The target was a pimeloyl-ACP methyl ester carboxylesterase from Mucilaginibacter, possibly a single domain of the protein, and the binder was a nanobody.

Target sequence: MDFVLKEEHGFSYIDEGEGEVLLLLHGLMGALSNWEDVVDRFKTNYRVIIPMLPIYDMPLLTTGVRSLSKFVHKFIKFKQLSNITVLGNSLGGHVALVYVLAHPENIKAMVLTGSSGLYENAFGGSFPRRESIDFVREKVQYTFYDPAIATDEMVNDIHKLINDRHSVLRLLAMAKSAIRHNMKKDLHKMNLPVCLIWGKDDKITPPEVAVEFSEELPNAELHWIDKCGHAPMMERPVEFNELLSVFLDKIKA

Starting nanobody: QWQLVESGGGLVQAGGSLRLSCTASGFTNPIDVMGWYRQTAGNEREWVAFIGYKGKTHYADSVKGRFTISRDNAKNTVYLQMNSLKPEDTAVYYCAAFTSEKDEDGGKLDTYWGQGTPVTVSS

A model of the two together, with the target as the first chain:
Amino acid sequence: MDFVLKEEHGFSYIDEGEGEVLLLLHGLMGALSNWEDVVDRFKTNYRVIIPMLPIYDMPLLTTGVRSLSKFVHKFIKFKQLSNITVLGNSLGGHVALVYVLAHPENIKAMVLTGSSGLYENAFGGSFPRRESIDFVREKVQYTFYDPAIATDEMVNDIHKLINDRHSVLRLLAMAKSAIRHNMKKDLHKMNLPVCLIWGKDDKITPPEVAVEFSEELPNAELHWIDKCGHAPMMERPVEFNELLSVFLDKIKA
Amino acid sequence: QWQLVESGGGLVQAGGSLRLSCTASGFTNPIDVMGWYRQTAGNEREWVAFIGYKGKTHYADSVKGRFTISRDNAKNTVYLQMNSLKPEDTAVYYCAAFTSEKDEDGGKLDTYWGQGTPVTVSS
């Protein structure tokens, strides 16, 4: 990752460029580098900010989506951010949804890609053979259309994470929180512009999940990317960034 | 005990039309999304079209402009009008329903499949 990691007042984050704020939220087992192609593309015209979500650093009993949303609120207040376009992938999308419901006044628009918060398979709910690097590789490859996206570095980092007892307990707690915090009944209340950007080959939040999001959100547009899995901003960055650029142009002013 | 009953498949010449239907019964909750997949021998199922409960429609690029999906919520029935059929549309077409039958695990995805209806488009 080529960007400066800032550390202040207990927050770790990337803050690149100037202009309207794009706040980017990573998913479970994610990293700030998941968004690097978005940062590179948009830092010339936007202020692009990525906070490190403390998924593995909260007390076990409070580990959950709602706690992450509260963390995001503290971060937004710390940086004094306003008029925010929030982008979320997977768990990060779920956190965005919870945040928008609680603080609609702070968010101008929302982009969801492969988002949790509605329906998903139980991908992050168990790791029965977590010691096996081959098991971990297969599980990481499952999140992408192209298994080559799952680099050795990514697989090794995730293997280390799920074989640390402290971290894996919080990972499992967060995955359970995401499944149990279904937001179907809340989506109709979110009147802000929403852009749904989804991989056609997403096996974690399959295409029918995107359709349901589009049905329930009053002001949503849905865009598909071919040969693309659960993380379009990583797997098809050119296509993702073009769709995002069009959406951002529409919501200017 | 739920059921998905498909009908309307068959043999048709290229350029012709078919109308598929699929009726769902035995579901305790409204079906959120209904749709059609298709499968050719030796390949994975691919999605063709989806329709949400509120009528929003979505199509695979290969069928846009030729196929129309619709639904009748009172009858729990989804339809696929297939026009300008091509030999490449030859496949087994599967009705799919996506819903949760239980509130408490509301984030867990449940997918229900019909038995499939063959469609053959001759050149």

Residues are numbered sequentially along each chain, not by an antibody scheme. The site centred on an acidic helix bearing Glu208, Glu212, Glu215 and Glu216. Beside these lay a hydrophobic patch of Pro207, Val211, Leu222 and Trp224, and a loop carrying Tyr119. The nanobody's CDR2 covered part of the patch and the Glu215 end of the helix, while CDR3 reached Glu208 and Tyr119. All structures and outcomes here were computed, and none was measured in a laboratory.

## Gly107Trp

With the starting nanobody as the baseline, changing glycine 107 to tryptophan in CDR3 was predicted to impair binding severely. The glycine had made backbone hydrogen bonds with the target's Glu120 and Ile179, whereas the mutant could not be placed reliably. A bulky ring may not have fitted this arrangement of the loop.

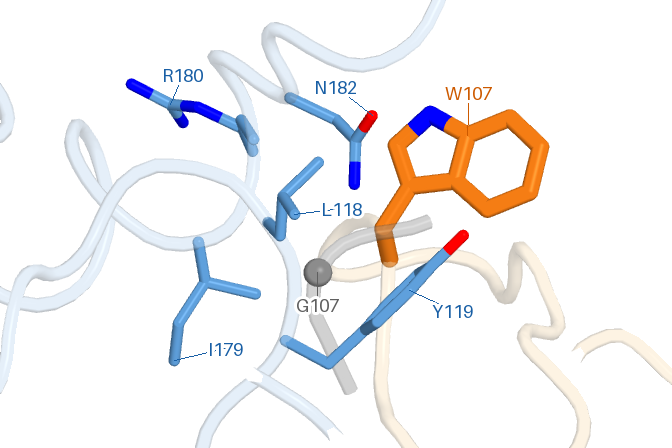
Glycine 107 (gray) to tryptophan (orange), with target residues including Tyr119, Ile179 and Asn182 in blue. Dashes in these pictures mark polar contacts in a single prediction; the discussion ignores those that don't recur across predictions.

## Gly52Tyr

Mutating glycine 52 to tyrosine in CDR2 left predicted affinity about the same. Where glycine had grazed the target's Val211 and Glu215, tyrosine lay against Glu215 and hydrogen-bonded to Glu216. The binder shifted, gaining contacts elsewhere but losing the backbone bonds from its Tyr53 and Lys54 to Glu215, so the effects may have cancelled. The baseline was unchanged.

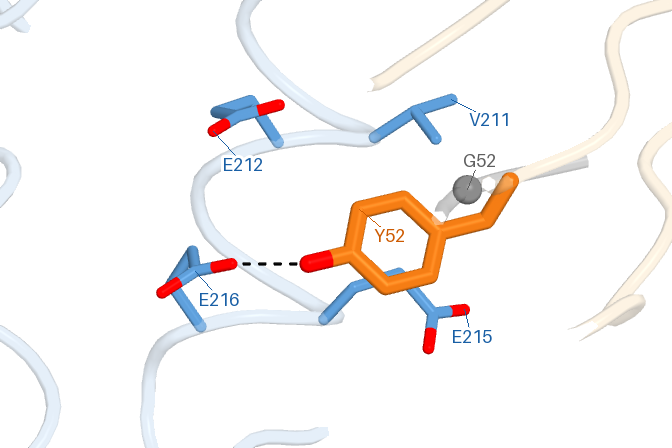
Glycine 52 to tyrosine, with target Val211, Glu215 and Glu216.

## Phe98Trp

The substitution of phenylalanine 98 to tryptophan in CDR3 came out level in the prediction and was not kept. The larger ring extended contact from the target's Glu208 to Val209 and Glu212. Perhaps offsetting this, binder Gly107 lost its backbone bonds and Asp61 its salt bridge to target Lys200.

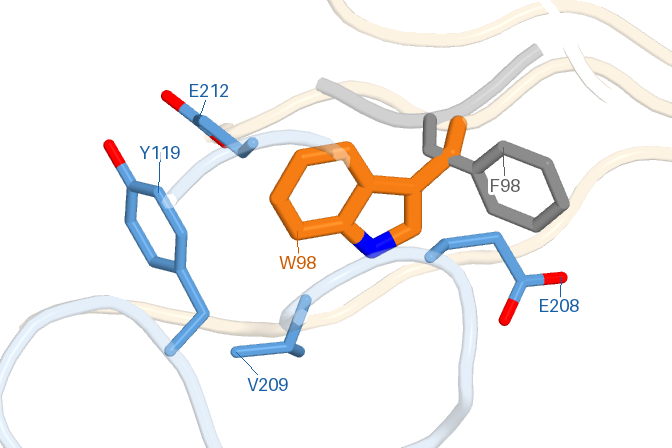
Phenylalanine 98 to tryptophan, with target Glu208, Val209 and Glu212.

## Tyr53Lys

Changing tyrosine 53 to lysine in CDR2 was expected neither to help nor to hurt, and tyrosine stayed. It had bonded to the target's Glu215 only through its backbone. Lysine put a positive charge near target Lys184, a repulsion possibly balanced by a new salt bridge from binder Glu44 to target Lys203.

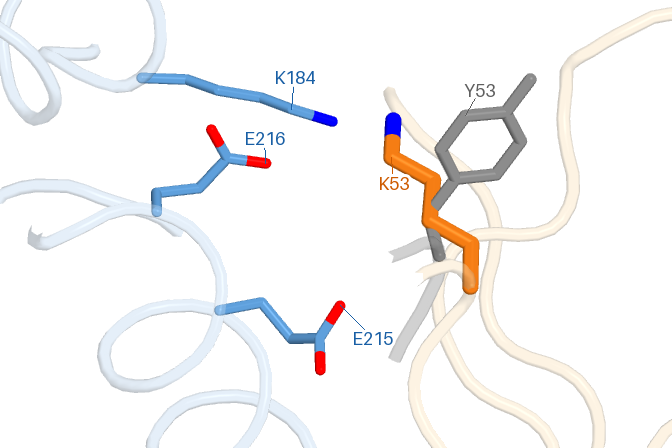
Tyrosine 53 to lysine, with target Lys184, Glu215 and Glu216.

## Gly52Asn

On changing glycine 52 to asparagine, predicted affinity decreased sharply. Glycine had sat lightly beside the target's Val211 and Glu215, and the mutant gave no dependable complex. Size alone was an unlikely cause, since tyrosine had been tolerated, and the contacts offered no explanation.

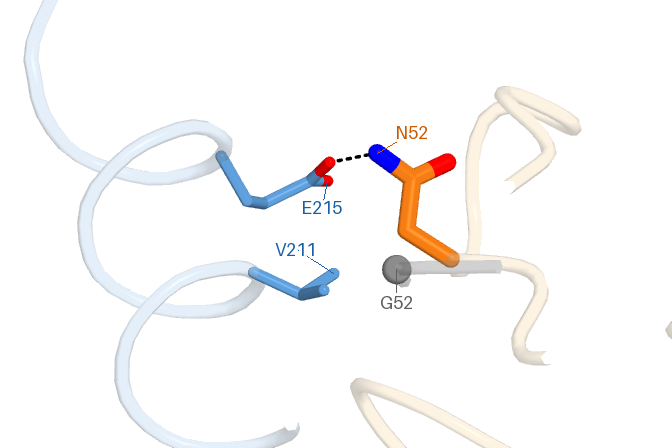
Glycine 52 to asparagine, with target Val211 and Glu215.

## Leu109Arg

Mutating leucine 109 to arginine in CDR3 was predicted to improve binding, and this mutant became the baseline. Leucine had touched the target's Tyr119, Glu120, Pro206 and Glu208, with a backbone bond to Glu120. Arginine kept only the Tyr119 contact, and binder Gly107 also lost its bond to Glu120. These losses did not explain the gain, although a positive charge plausibly suited the acidic surface.

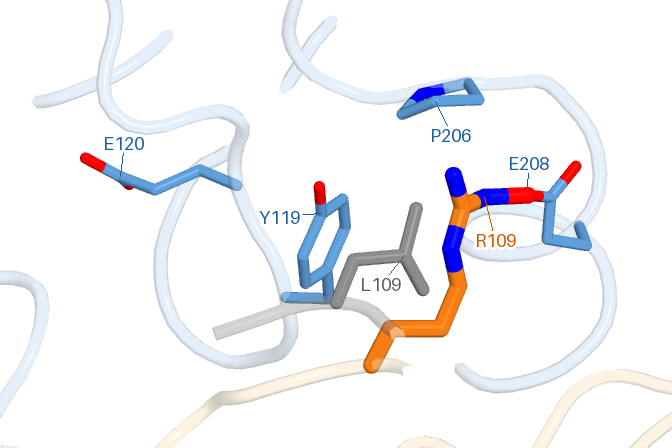
Leucine 109 to arginine, with target Tyr119, Glu120, Pro206 and Glu208.

## Gly107Trp with Arg109

In the Arg109 background, glycine 107 to tryptophan came out ahead in the prediction and was carried forward. Here glycine only brushed the target's Leu118, Ile179 and Asn182, while tryptophan rested against Asn182. The same substitution had fared very poorly alongside Leu109, suggesting that the loop could accept the ring once it was no longer tied to target Glu120.

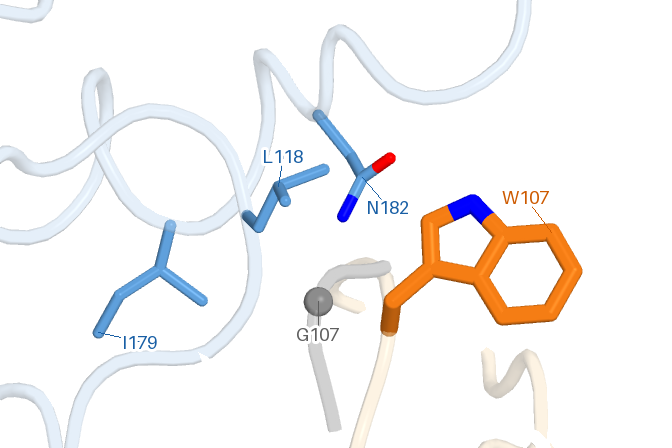
Glycine 107 to tryptophan, with target Leu118, Ile179 and Asn182.

## Phe98Asn

Changing phenylalanine 98 to asparagine was expected to hurt greatly. The ring had lain against the target's Glu208, and without it the binder had no convincing placement. A small polar amide probably could not supply the same packing surface.

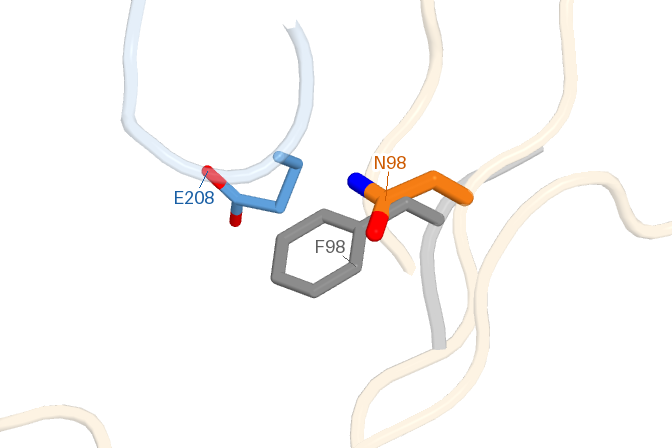
Phenylalanine 98 to asparagine, with target Glu208.

## Phe50Met

The substitution of phenylalanine 50 to methionine in CDR2 made little difference to predicted affinity and was not adopted. Phenylalanine had covered the target's Pro207 and Val211, and methionine met Pro207, Glu208 and Trp224. The patch appeared to accept either hydrophobic shape.

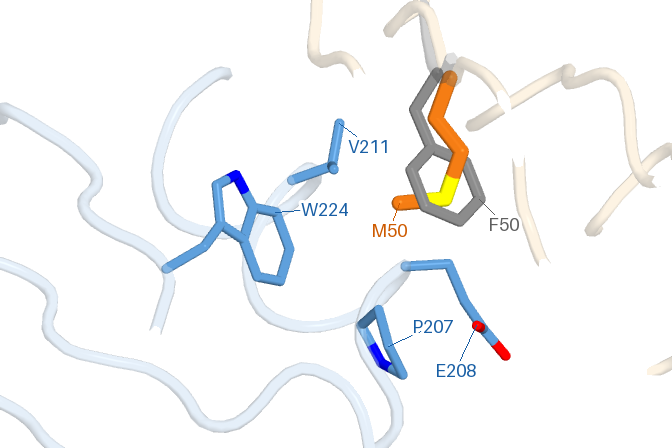
Phenylalanine 50 to methionine, with target Pro207, Glu208, Val211 and Trp224.

## Lys56Tyr

In CDR2, lysine 56 to tyrosine came out far behind in the prediction. Lysine had run along the target's Ser214 and Glu215, hydrogen-bonding to both, and the mutant's position on the target was uncertain. A rigid, neutral ring may have been a poor replacement for a flexible cation at this acidic end of the helix.

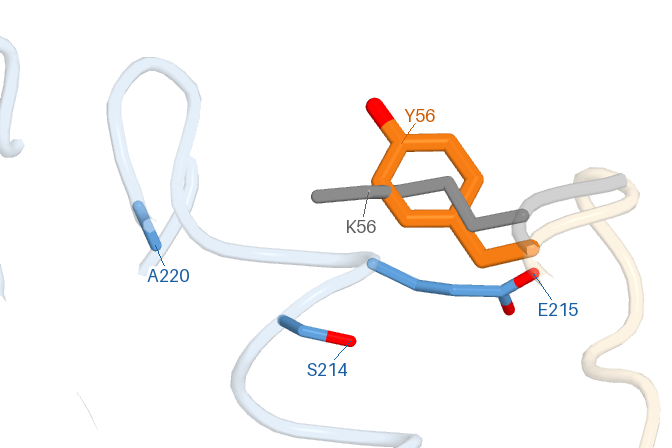
Lysine 56 to tyrosine, with target Ser214, Glu215 and Ala220.

## Gly52Ala

Changing glycine 52 to alanine increased predicted affinity, giving a new baseline. Alanine made firm contact with the target's Glu215, which glycine had hardly reached. The methyl group may have filled a small gap, though binder Tyr53 and Lys56 lost backbone bonds to Glu215 and Lys54 lost its salt bridge to target Glu216.

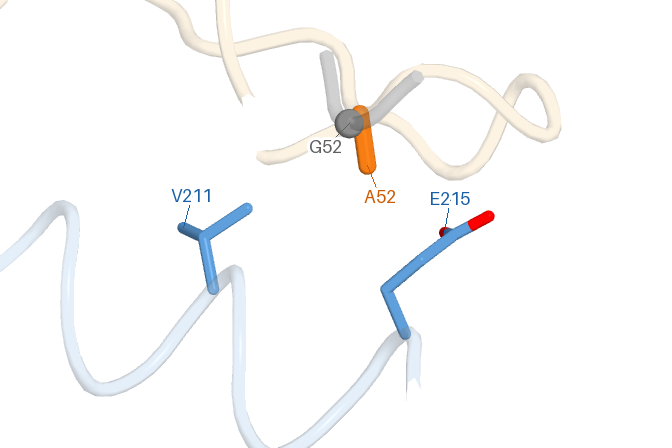
Glycine 52 to alanine, with target Val211 and Glu215.

## Phe98Val

Mutating phenylalanine 98 to valine was predicted to impair binding markedly, and no reliable complex emerged. Although hydrophobic, the short, branched valine probably could not reproduce the ring's contact with the target's Glu208.

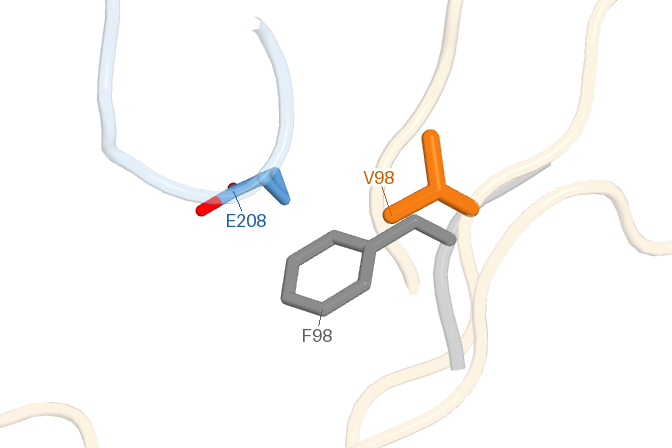
Phenylalanine 98 to valine, with target Glu208.

## Phe98Met

With phenylalanine 98 to methionine, predicted affinity decreased steeply, and the binder could not be positioned with confidence. A longer nonpolar chain thus seemed insufficient. As only tryptophan had been tolerated, the surface at target Glu208 appeared to need a flat aromatic ring.

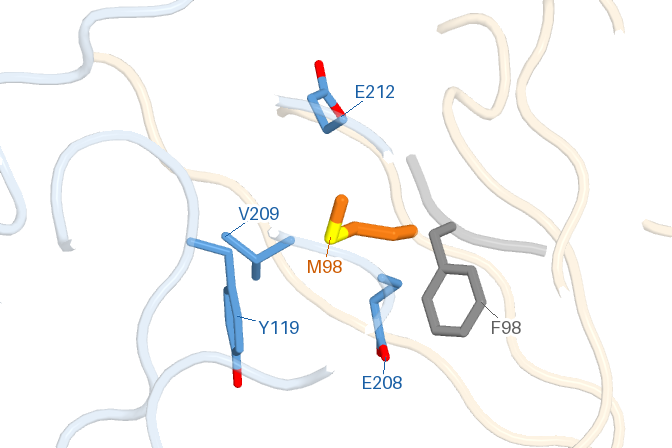
Phenylalanine 98 to methionine, with target Tyr119, Glu208, Val209 and Glu212.

## Arg109Tyr

The substitution of arginine 109 to tyrosine was expected to hurt substantially. In the current baseline, arginine touched the target's Tyr119 and formed a salt bridge with Glu212. Tyrosine met Tyr119 and Lys184 but had no charge to pair, and binder Trp107 lost contact with target Asn182. Both losses may have contributed.

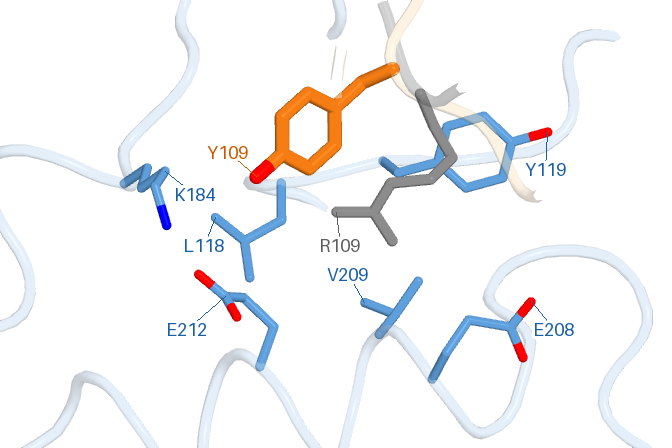
Arginine 109 to tyrosine, with target Tyr119, Lys184 and Glu212.

## His58Glu

Changing histidine 58 to glutamate in CDR2 was predicted to improve binding greatly, and the mutant became the baseline. Glutamate preserved histidine's contacts with the target's Val211 and Leu222 and added packing and a hydrogen bond with Trp224. A carboxylate is a good acceptor for the indole NH, which may explain why an acid suited this edge of an acidic site. Nearby, binder Tyr53 and Gly55 gained backbone bonds to target Glu215, and Lys54 recovered its salt bridge to Glu216.

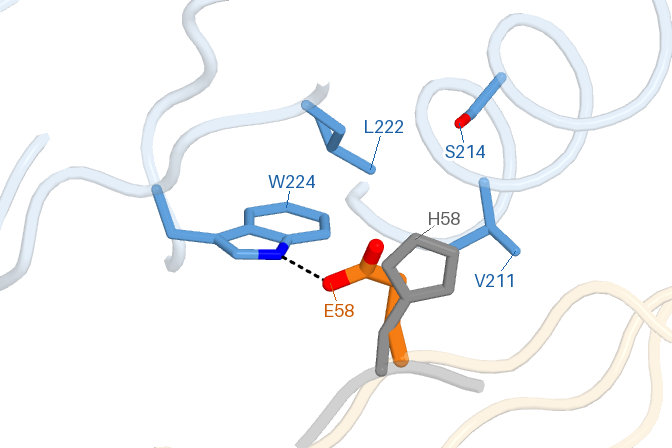
Histidine 58 to glutamate, with target Val211, Leu222 and Trp224.

## Arg109Lys

Arginine 109 to lysine came out behind in the prediction, so arginine was retained. It now bridged both Glu208 and Glu212 of the target, whereas lysine paired only with Glu212 and approached the like-charged Lys184. Binder Ser100 also lost its hold on target Tyr119. The broad guanidinium group apparently offered more than charge alone.

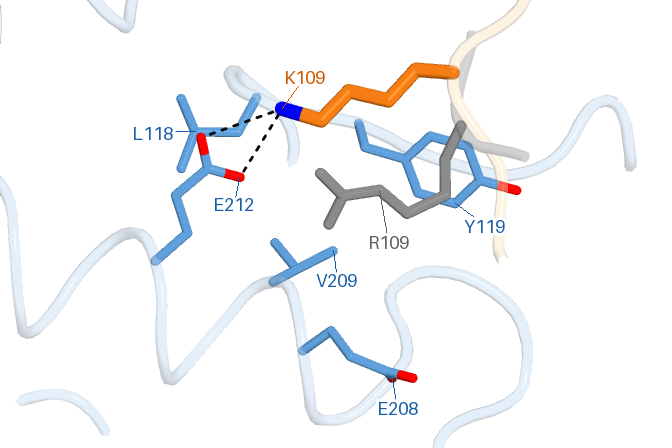
Arginine 109 to lysine, with target Tyr119, Glu208 and Glu212.

## Ala52Gly

Reverting alanine 52 to glycine left predicted binding essentially unchanged, and alanine remained. Contact with the target's Glu215 became marginal, and binder Lys56 no longer leaned on target Ser214. The methyl group seemed to matter less now, perhaps because Glu58 helped to secure CDR2.

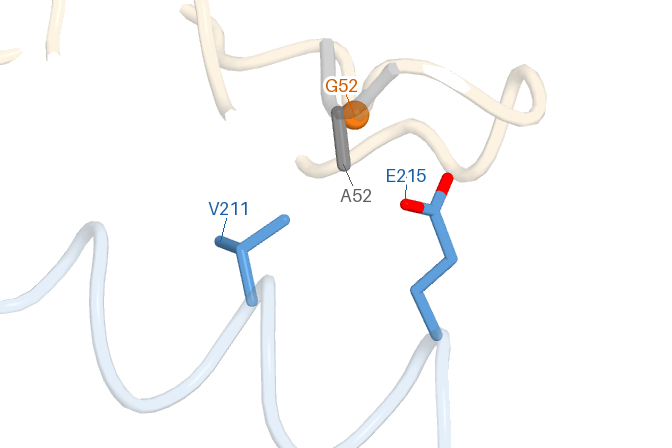
Alanine 52 to glycine, with target Val211 and Glu215.

## The resulting design

The best design combined Ala52, Glu58, Trp107 and Arg109. It came out far ahead of the starting nanobody in the prediction, with a confidently modelled interface.

Final nanobody: QWQLVESGGGLVQAGGSLRLSCTASGFTNPIDVMGWYRQTAGNEREWVAFIAYKGKTEYADSVKGRFTISRDNAKNTVYLQMNSLKPEDTAVYYCAAFTSEKDEDGWKRDTYWGQGTPVTVSS

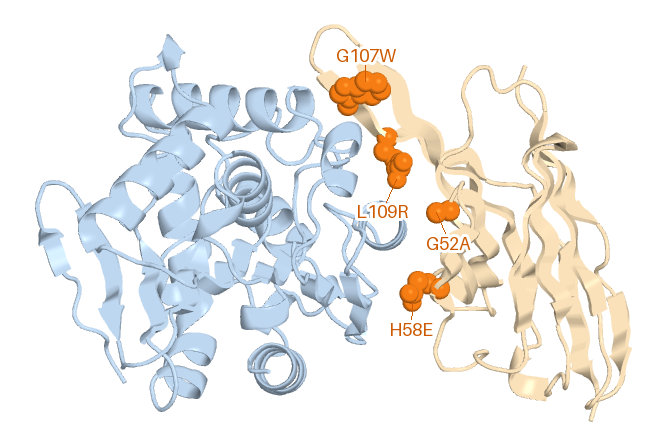
The final complex, with the target in pale blue, the binder in pale orange and the side chains that differ from the start as orange spheres.

In the binder's CDR3, the predictions favored an aromatic ring at 98 against target Glu208, and arginine at 109 to pair with Glu208 and Glu212. Tryptophan at 107, against target Asn182, was favored with Arg109 but strongly disfavored with Leu109. In CDR2, they favored glutamate at 58 to bond with target Trp224, lysine at 56 beside Ser214 and Glu215, and phenylalanine or methionine at 50 over the hydrophobic patch. Alanine suited position 52, although glycine did as well once Glu58 was present. The predictions argued against non-aromatic residues at 98, asparagine at 52, tyrosine at 56 or 109 and, less strongly, lysine in place of Arg109.